# Editing a nanobody against a YdhG-like protein

The target is a YdhG-like domain-containing protein from Micromonospora.

Target sequence: MSIDDYLAGLAGPLREIGEKLTPIIAATLPGATGAMWHGHPVWSLGDRPGQRPVCLVKAYGSYVTFGLWRGQEITDPSGRLIPGARAMAAVKLRDVADIDPALFSDWLHAAAHLEEA

Starting nanobody, numbered sequentially along the chain: QVQLVESGGGVVQPGRSLRLSCAASGSTFGISSMGWYRQAPGKQRELVASILLTRGITNYADSVKGRFTISRDNSKNTMYLQMNSLKPEDTAVYYCYAVVYNEYVDDYFDAPIYWGQGTQVTVSS

Folding the sequences together gives this model.
Amino acid sequence: MSIDDYLAGLAGPLREIGEKLTPIIAATLPGATGAMWHGHPVWSLGDRPGQRPVCLVKAYGSYVTFGLWRGQEITDPSGRLIPGARAMAAVKLRDVADIDPALFSDWLHAAAHLEEA
Amino acid sequence: QVQLVESGGGVVQPGRSLRLSCAASGSTFGISSMGWYRQAPGKQRELVASILLTRGITNYADSVKGRFTISRDNSKNTMYLQMNSLKPEDTAVYYCYAVVYNEYVDDYFDAPIYWGQGTQVTVSS
């Protein structure tokens, strides 16, 4: 199952979110590989899916989670990232208007920069 | 679960210091990170400082970096925020939080978060 197949299977509003979000991720993280891992898209810097993961996209019943494995280690002036387990943080997206391309790109750049140190 | 009790807030003059405390009790074994948010009237809440307990990594908002220090006393399950060189723009209600990791959670990005009641910090002349 590809990421495109995953998105095509989502309910219409969630599919729109995923289709807007995934190009932003791909453009911001050219060194990462996007692949299915544990049933959802993951972008990783390692040699295989889920190795040195940077972010995920995962659809639920009424929202899409955009998660950053090291989201608690980056500065987020918007306050939209909600802390999760360990170093993780995420935002729940309920419609395409919740996507802020510039903000999300800044988050992704910061997360990728942590991996270069 | 986890109960968080903040203390140390108050009214101080600009340039002075305060130390906030956040004492955690209950099922504290699984706490993976702790930190402070603040919210001033008419503004969005913002993350002030956080500490990742497994690695001791700290993070600070740009507006407080160099003035505030987050620390933890593992033996007392207590987190501190040392606030030096306080400015009027630091006036806010400060909330501590703790994230609990439970490996049985279906989504590792949706871990339970516990919040304190908030403590007021007012910086005025």

All structures and binding effects described here are computed, and none has been measured.

## The binder's CDR1 and CDR3 loops

Trial 1. Does Ser32Gln + Phe109Tyr hurt or help predicted binding?

Prediction: Neither, it fares about the same, and the starting design remains the parent. Binder Gln32 keeps serine's hydrogen bond to the backbone of target Arg86 and also rests against that residue. Binder Tyr109 hydrogen-bonds to target His40 and reaches Lys58, but gives up phenylalanine's contacts with target Gly67, Leu68, Ala89 and Ala90. Polar contacts elsewhere also come and go, so gains and losses may cancel.

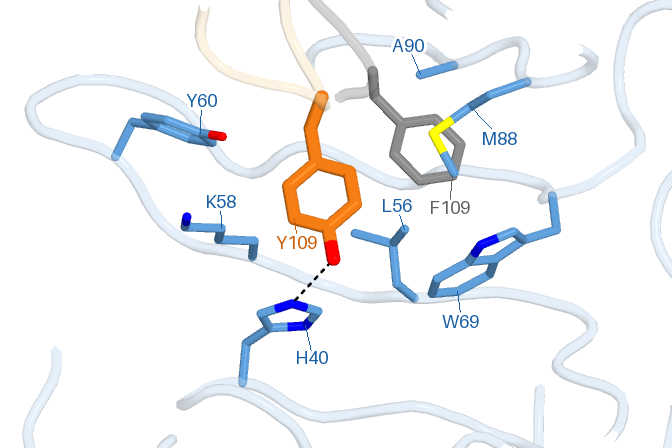
Phe109Tyr, with the old side chain gray, the new one orange, and target residues including His40, Leu56, Trp69 and Met88 blue. Throughout, dashed lines are the polar contacts of just the one model drawn; the text counts only contacts that most of the models share.

Trial 2. Should I prioritize Tyr101Ala when choosing which binders to make?

Prediction: No, deprioritize it, as modelled binding falls. Tyr101 in the binder's CDR3 lies against target Ala85 and Arg86, whereas alanine only grazes Ala85. A methyl group is probably too small to replace the surface that the ring covers.

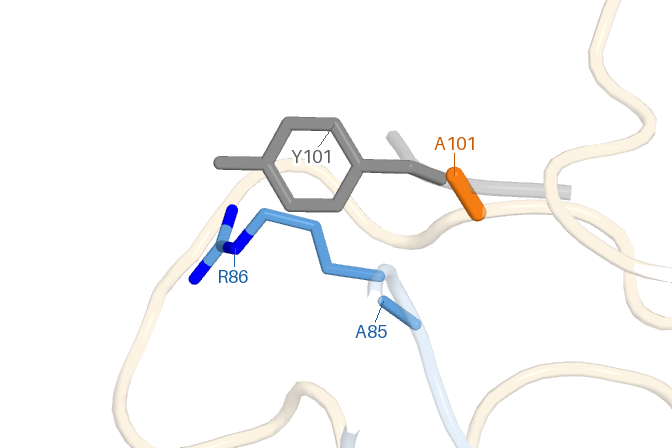
Tyr101Ala beside target Ala85 and Arg86.

Trial 3. Is Asp110Tyr expected to be affinity-enhancing, affinity-reducing or affinity-neutral?

Prediction: Strongly affinity-reducing. Asp110 in the binder's CDR3 forms a salt bridge with target Lys92, which a neutral tyrosine cannot do. The variant cannot be placed reliably on the target, so the missing charge is a plausible cause with no new contacts to confirm it.

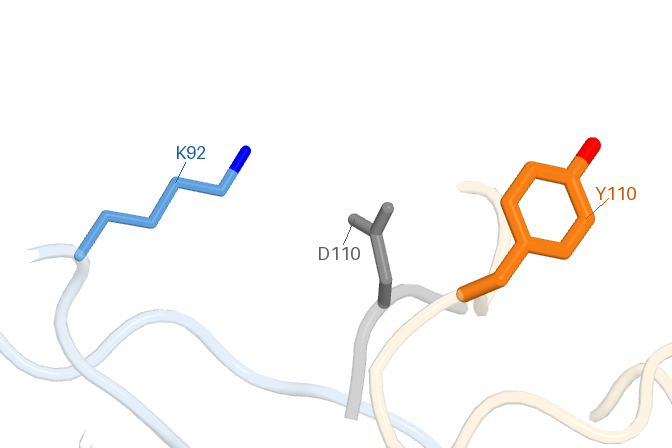
Asp110Tyr with target Lys92.

Trial 4. Is Tyr108Pro favourable or unfavourable for computed binding?

Prediction: Highly favourable, and the variant becomes the parent. Tyr108 in the binder's CDR3 touches target Leu56, Trp69 and Met88, and shares a backbone-to-backbone hydrogen bond with target Ala85. Proline keeps only that bond and the Met88 contact, while binder Phe109 lets go of target Ala89. The contacts alone do not explain the gain. Because its ring restricts the backbone, proline may hold the loop in a shape that suits the target's strand.

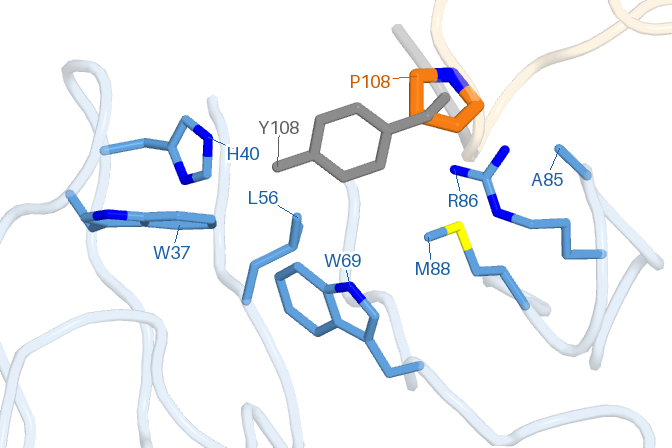
Tyr108Pro among target residues including Leu56, Trp69, Ala85 and Met88.

Trial 5. Is Tyr101Pro expected to make this a better binder?

Prediction: No, a worse one than the parent, which now carries Pro108. Both tyrosine and proline at binder position 101 touch target Ala85, but the variant loses the hydrogen bond from binder Ser32 to the backbone of target Arg86, despite added packing elsewhere in CDR3. As alanine also fares worse, the large aromatic side chain may be what this position needs.

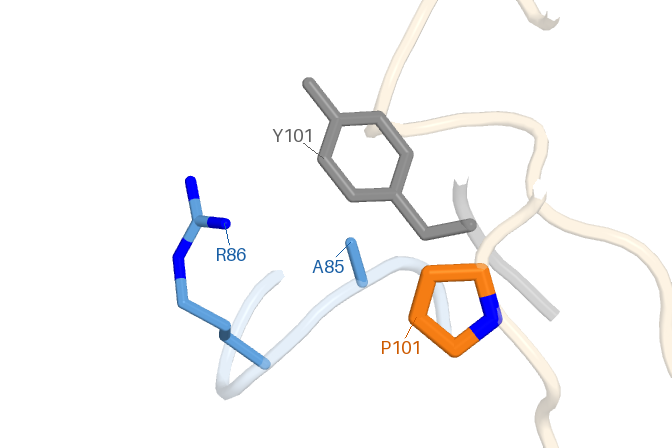
Tyr101Pro beside target Ala85 and Arg86.

## Around target Gln72, Glu73 and Arg86

Trial 6. Does the Ile57Val variant gain or lose predicted affinity?

Prediction: It gains affinity and becomes the parent, carrying Val57 alongside Pro108. Ile57 in the binder's CDR2 touches target Glu73 in the starting design but has no stable contact once Pro108 is present. Valine restores that contact. Still branched but one carbon shorter, it may fit more easily against this helical part of the target.

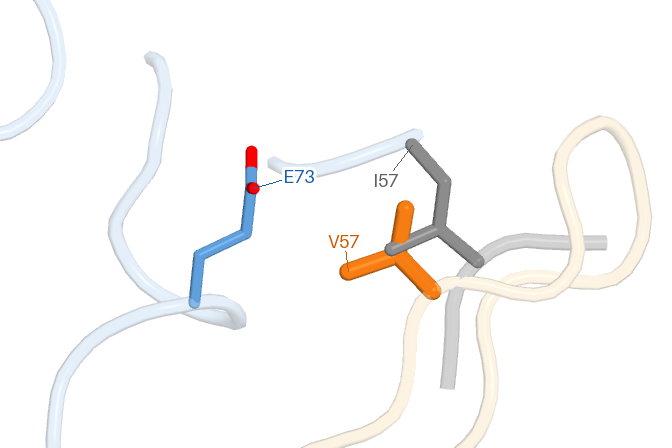
Ile57Val next to target Glu73.

Trial 7. Does Ser32Leu hurt or help modelled binding?

Prediction: It hurts badly. Ser32 in the binder's CDR1 hydrogen-bonds to the backbone of target Arg86, and leucine's bulkier side chain has no polar group to do the same. That may be the cause, since glutamine keeps the bond in the tolerated pair of trial 1. The leucine variant's own placement is too uncertain to read.

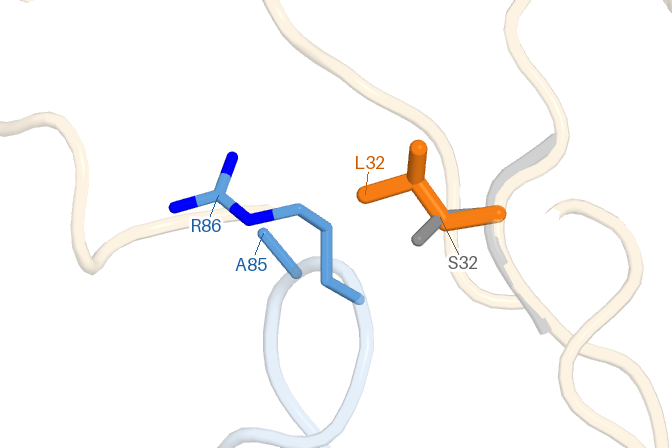
Ser32Leu laid onto the parent's pose, near target Ala85 and Arg86.

Trial 8. Does Ser33Gln deserve priority among binders to make?

Prediction: No, expected binding falls sharply. Like serine, Gln33 in the binder's CDR1 hydrogen-bonds to target Gln72, and it adds a bond to the backbone of target Arg86. However, binder Ser32 loses its own bond to that backbone, and binder Leu52 leaves target Gln72 and Glu73. The longer side chain seems to gain its contact by displacing its neighbours.

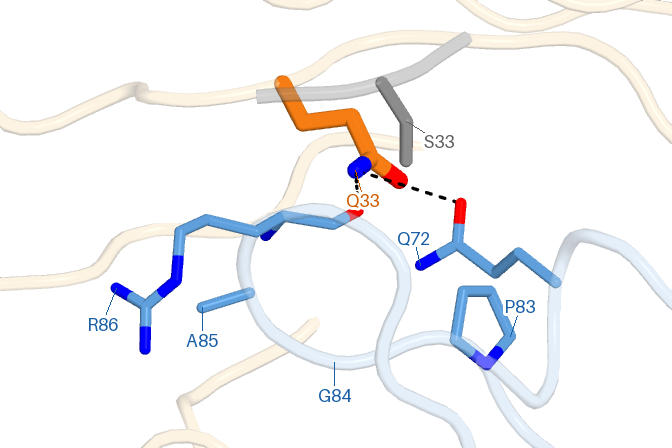
Ser33Gln with target Gln72 and the stretch from Pro83 to Arg86.

Trial 9. Is Val57Asp + Asp107Gly computed to enhance affinity, reduce it or leave it alone?

Prediction: The pair greatly reduces it. In the parent, Val57 of CDR2 rests on target Glu73 and Asp107 of CDR3 hydrogen-bonds to target Tyr60. Neither replacement holds a lasting contact, and binder Ser32 and Ser33 lose their hydrogen bonds too. Aspartate may be repelled by target Glu73, and glycine may loosen CDR3, but the effects cannot be separated.

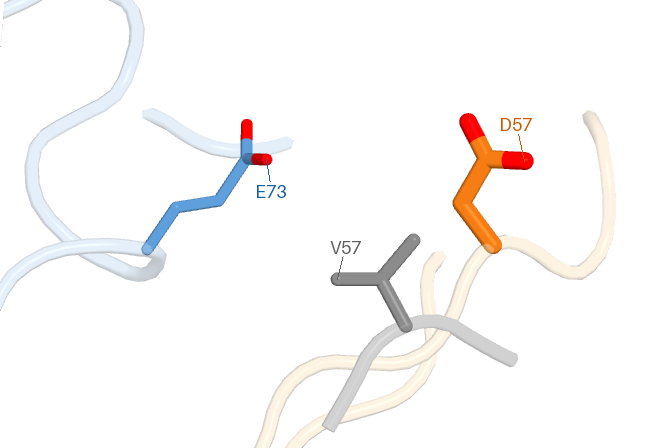
Val57Asp next to target Glu73.

## The target's Ala85 to Met88 stretch and nearby Gln72

Trial 10. Does Pro108Ile look favourable or unfavourable for predicted binding?

Prediction: Unfavourable. Binder Ile108 retains the backbone hydrogen bond with target Ala85 and the contact with target Met88, and even adds packing against Ala85. Lost contacts therefore cannot account for the drop. With proline ahead of both tyrosine and isoleucine, backbone shape probably matters more here than side-chain reach.

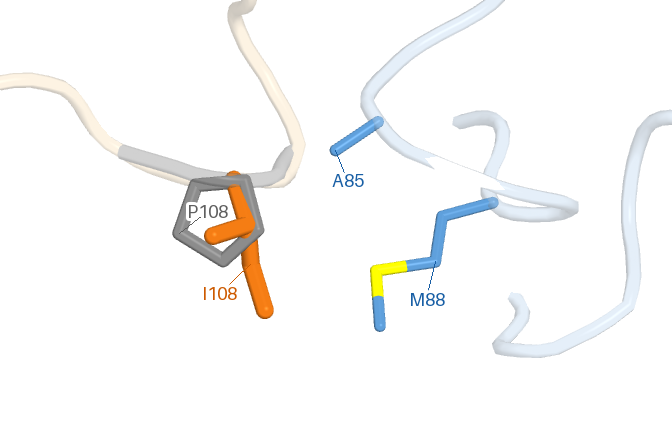
Pro108Ile beside target Ala85 and Met88.

Trial 11. Does Leu52Arg make the modelled nanobody a better binder?

Prediction: No, a worse one. Leu52 in the binder's CDR2 nestles against target Gln72, Glu73 and Ala87, whereas arginine meets only target Arg86. The hydrogen bonds from binder Ser32 and Ser33 disappear, as does the contact made by Val57, while framework residues Tyr37 and Gln44 pick up contacts. This suggests that the long, charged side chain shifts how the nanobody sits.

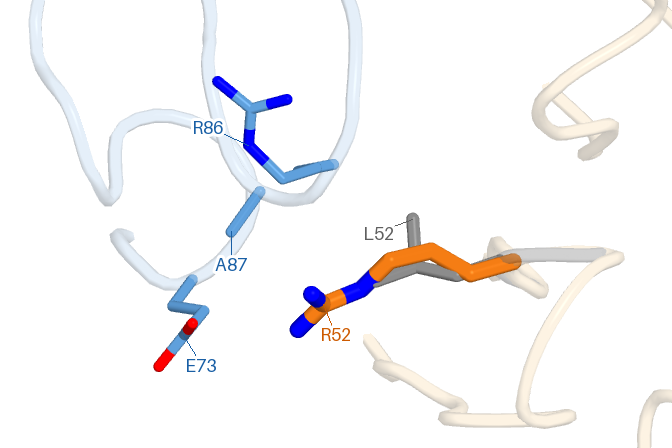
Leu52Arg, with the parent laid onto the new pose, near target Glu73, Arg86 and Ala87.

Trial 12. Is the Ser33Glu variant expected to gain or lose affinity?

Prediction: It loses a great deal. Binder Ser33 hydrogen-bonds to target Gln72, but no dependable arrangement of the complex emerges with glutamate. Since neutral glutamine also fares far worse, size is a likelier shared cause than charge.

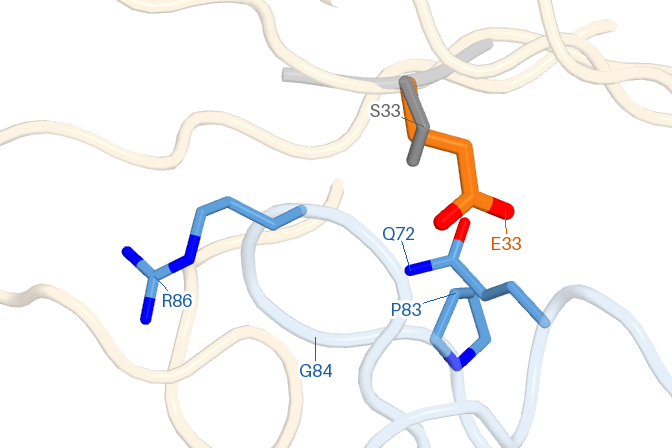
Ser33Glu laid onto the parent's pose, with target Gln72, Pro83, Gly84 and Arg86.

## The binder's CDR3 and its neighbouring loops

Trial 13. Does Asp107Gly + Ile113Val hurt or help computed binding?

Prediction: It hurts severely. In the parent's CDR3, Asp107 hydrogen-bonds to target Tyr60 and Ile113 leans on target Pro83. The variant has no trustworthy placement, so its contacts are unknown. Asp107Gly also appears in the large loss of trial 9, which makes it a suspect, though neither trial isolates it.

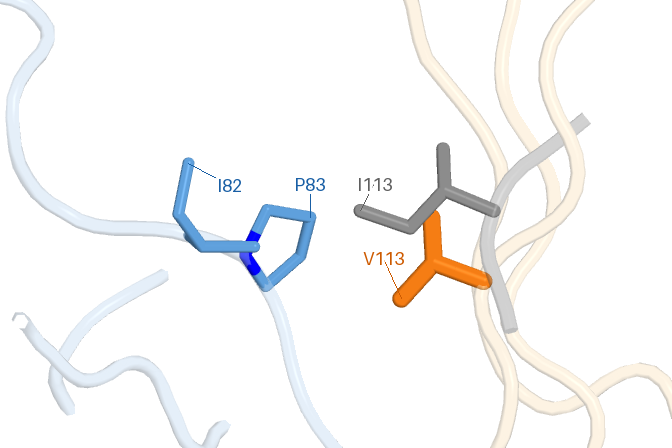
Ile113Val near target Ile82 and Pro83.

Trial 14. Should I move Phe109Leu up the list of binders to make?

Prediction: No, modelled binding drops steeply. Phe109 in the binder's CDR3 spreads across target Leu56, Gly67, Leu68, Trp69, Met88 and Ala90, a largely nonpolar surface formed mostly by strands. Of these, leucine keeps only Leu56 and Met88, touching target Lys58 and Thr65 instead. Binder Pro108 also loses target Met88. Hydrophobicity alone seems insufficient, and the broad, flat ring probably fits better.

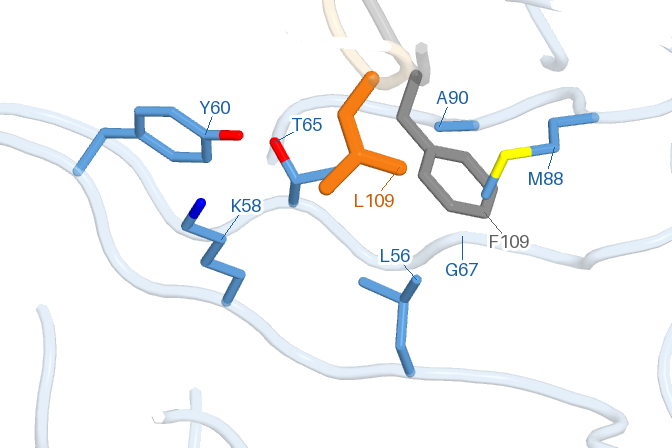
Phe109Leu among target residues including Leu56, Lys58, Thr65, Gly67 and Met88.

Trial 15. How does Leu52Asn + Phe109Leu rate for predicted affinity: enhancing, reducing or neutral?

Prediction: Affinity-reducing. Binder Leu109 again misses much of the surface that phenylalanine covers. Binder Asn52 keeps the contact with target Ala87 and trades leucine's other packing for hydrogen bonds to target Gln72 and the Arg86 backbone, while binder Ser32 loses its bond. The loss is milder than with Phe109Leu alone, so Asn52 may partly compensate, but it is untested beside Phe109.

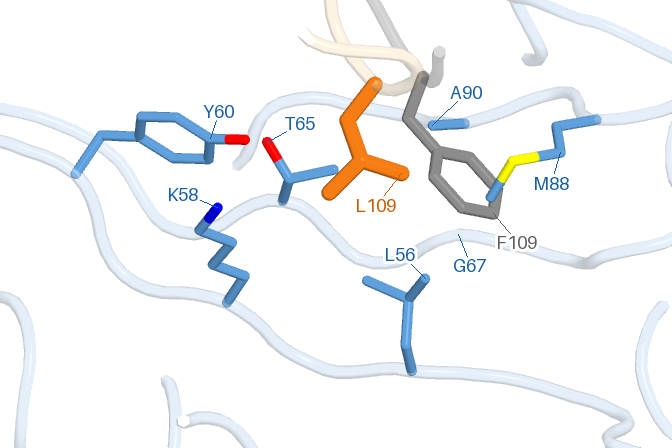
Phe109Leu in the paired variant, with target residues including Leu56, Lys58 and Met88.

Trial 16. Is Ser32Thr + Glu103Gly expected to be favourable or unfavourable for binding?

Prediction: Favourable, and both edits are carried forward. Thr32 in the binder's CDR1 preserves the hydrogen bond to the backbone of target Arg86 and adds packing there, plausibly through its extra methyl group. Binder position 103, in CDR3, has no persistent target contact before or after, though glycine could let the loop settle differently. Binder Tyr101 now touches target Arg86, and binder Ala111 touches target Ala85. Either edit, or both, may be responsible.

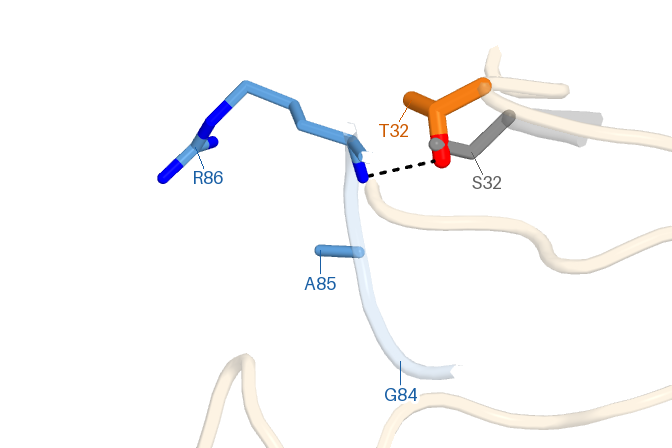
Ser32Thr beside target Gly84, Ala85 and Arg86.

## The whole interface

The best design carries Ser32Thr + Ile57Val + Glu103Gly + Tyr108Pro. It is predicted to bind far better than the starting nanobody, with a confidently modelled interface.

Final sequence: QVQLVESGGGVVQPGRSLRLSCAASGSTFGITSMGWYRQAPGKQRELVASILLTRGVTNYADSVKGRFTISRDNSKNTMYLQMNSLKPEDTAVYYCYAVVYNGYVDDPFDAPIYWGQGTQVTVSS

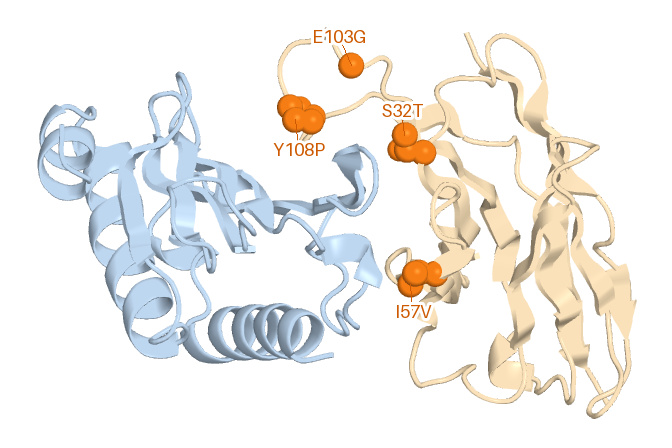
The final complex, with the target pale blue, the binder pale orange and the side chains that differ from the start as orange spheres.

What does this target want from a binder?

In the binder's CDR3, the predictions favor phenylalanine at 109 on the target's nonpolar strand surface, aspartate at 110 opposite target Lys92, and tyrosine at 101 over target Ala85 and Arg86. Proline at 108 gives the largest gain, probably by shaping the loop. Binder Asp107, facing target Tyr60, and Gly103 look worth keeping, though the evidence for both comes from paired edits.

In CDR1 and CDR2, they favor compact side chains: a small hydrogen-bonding residue at 32 for the backbone of target Arg86, serine at 33 for target Gln72, and leucine at 52 and valine at 57 against the target's helical patch.

They argue against long side chains at binder position 33, leucine at 32 or 109, arginine at 52, a smaller residue at 101 and tyrosine at 110. An added contact is a poor guide by itself, because several variants gain one and still have lower predicted affinity.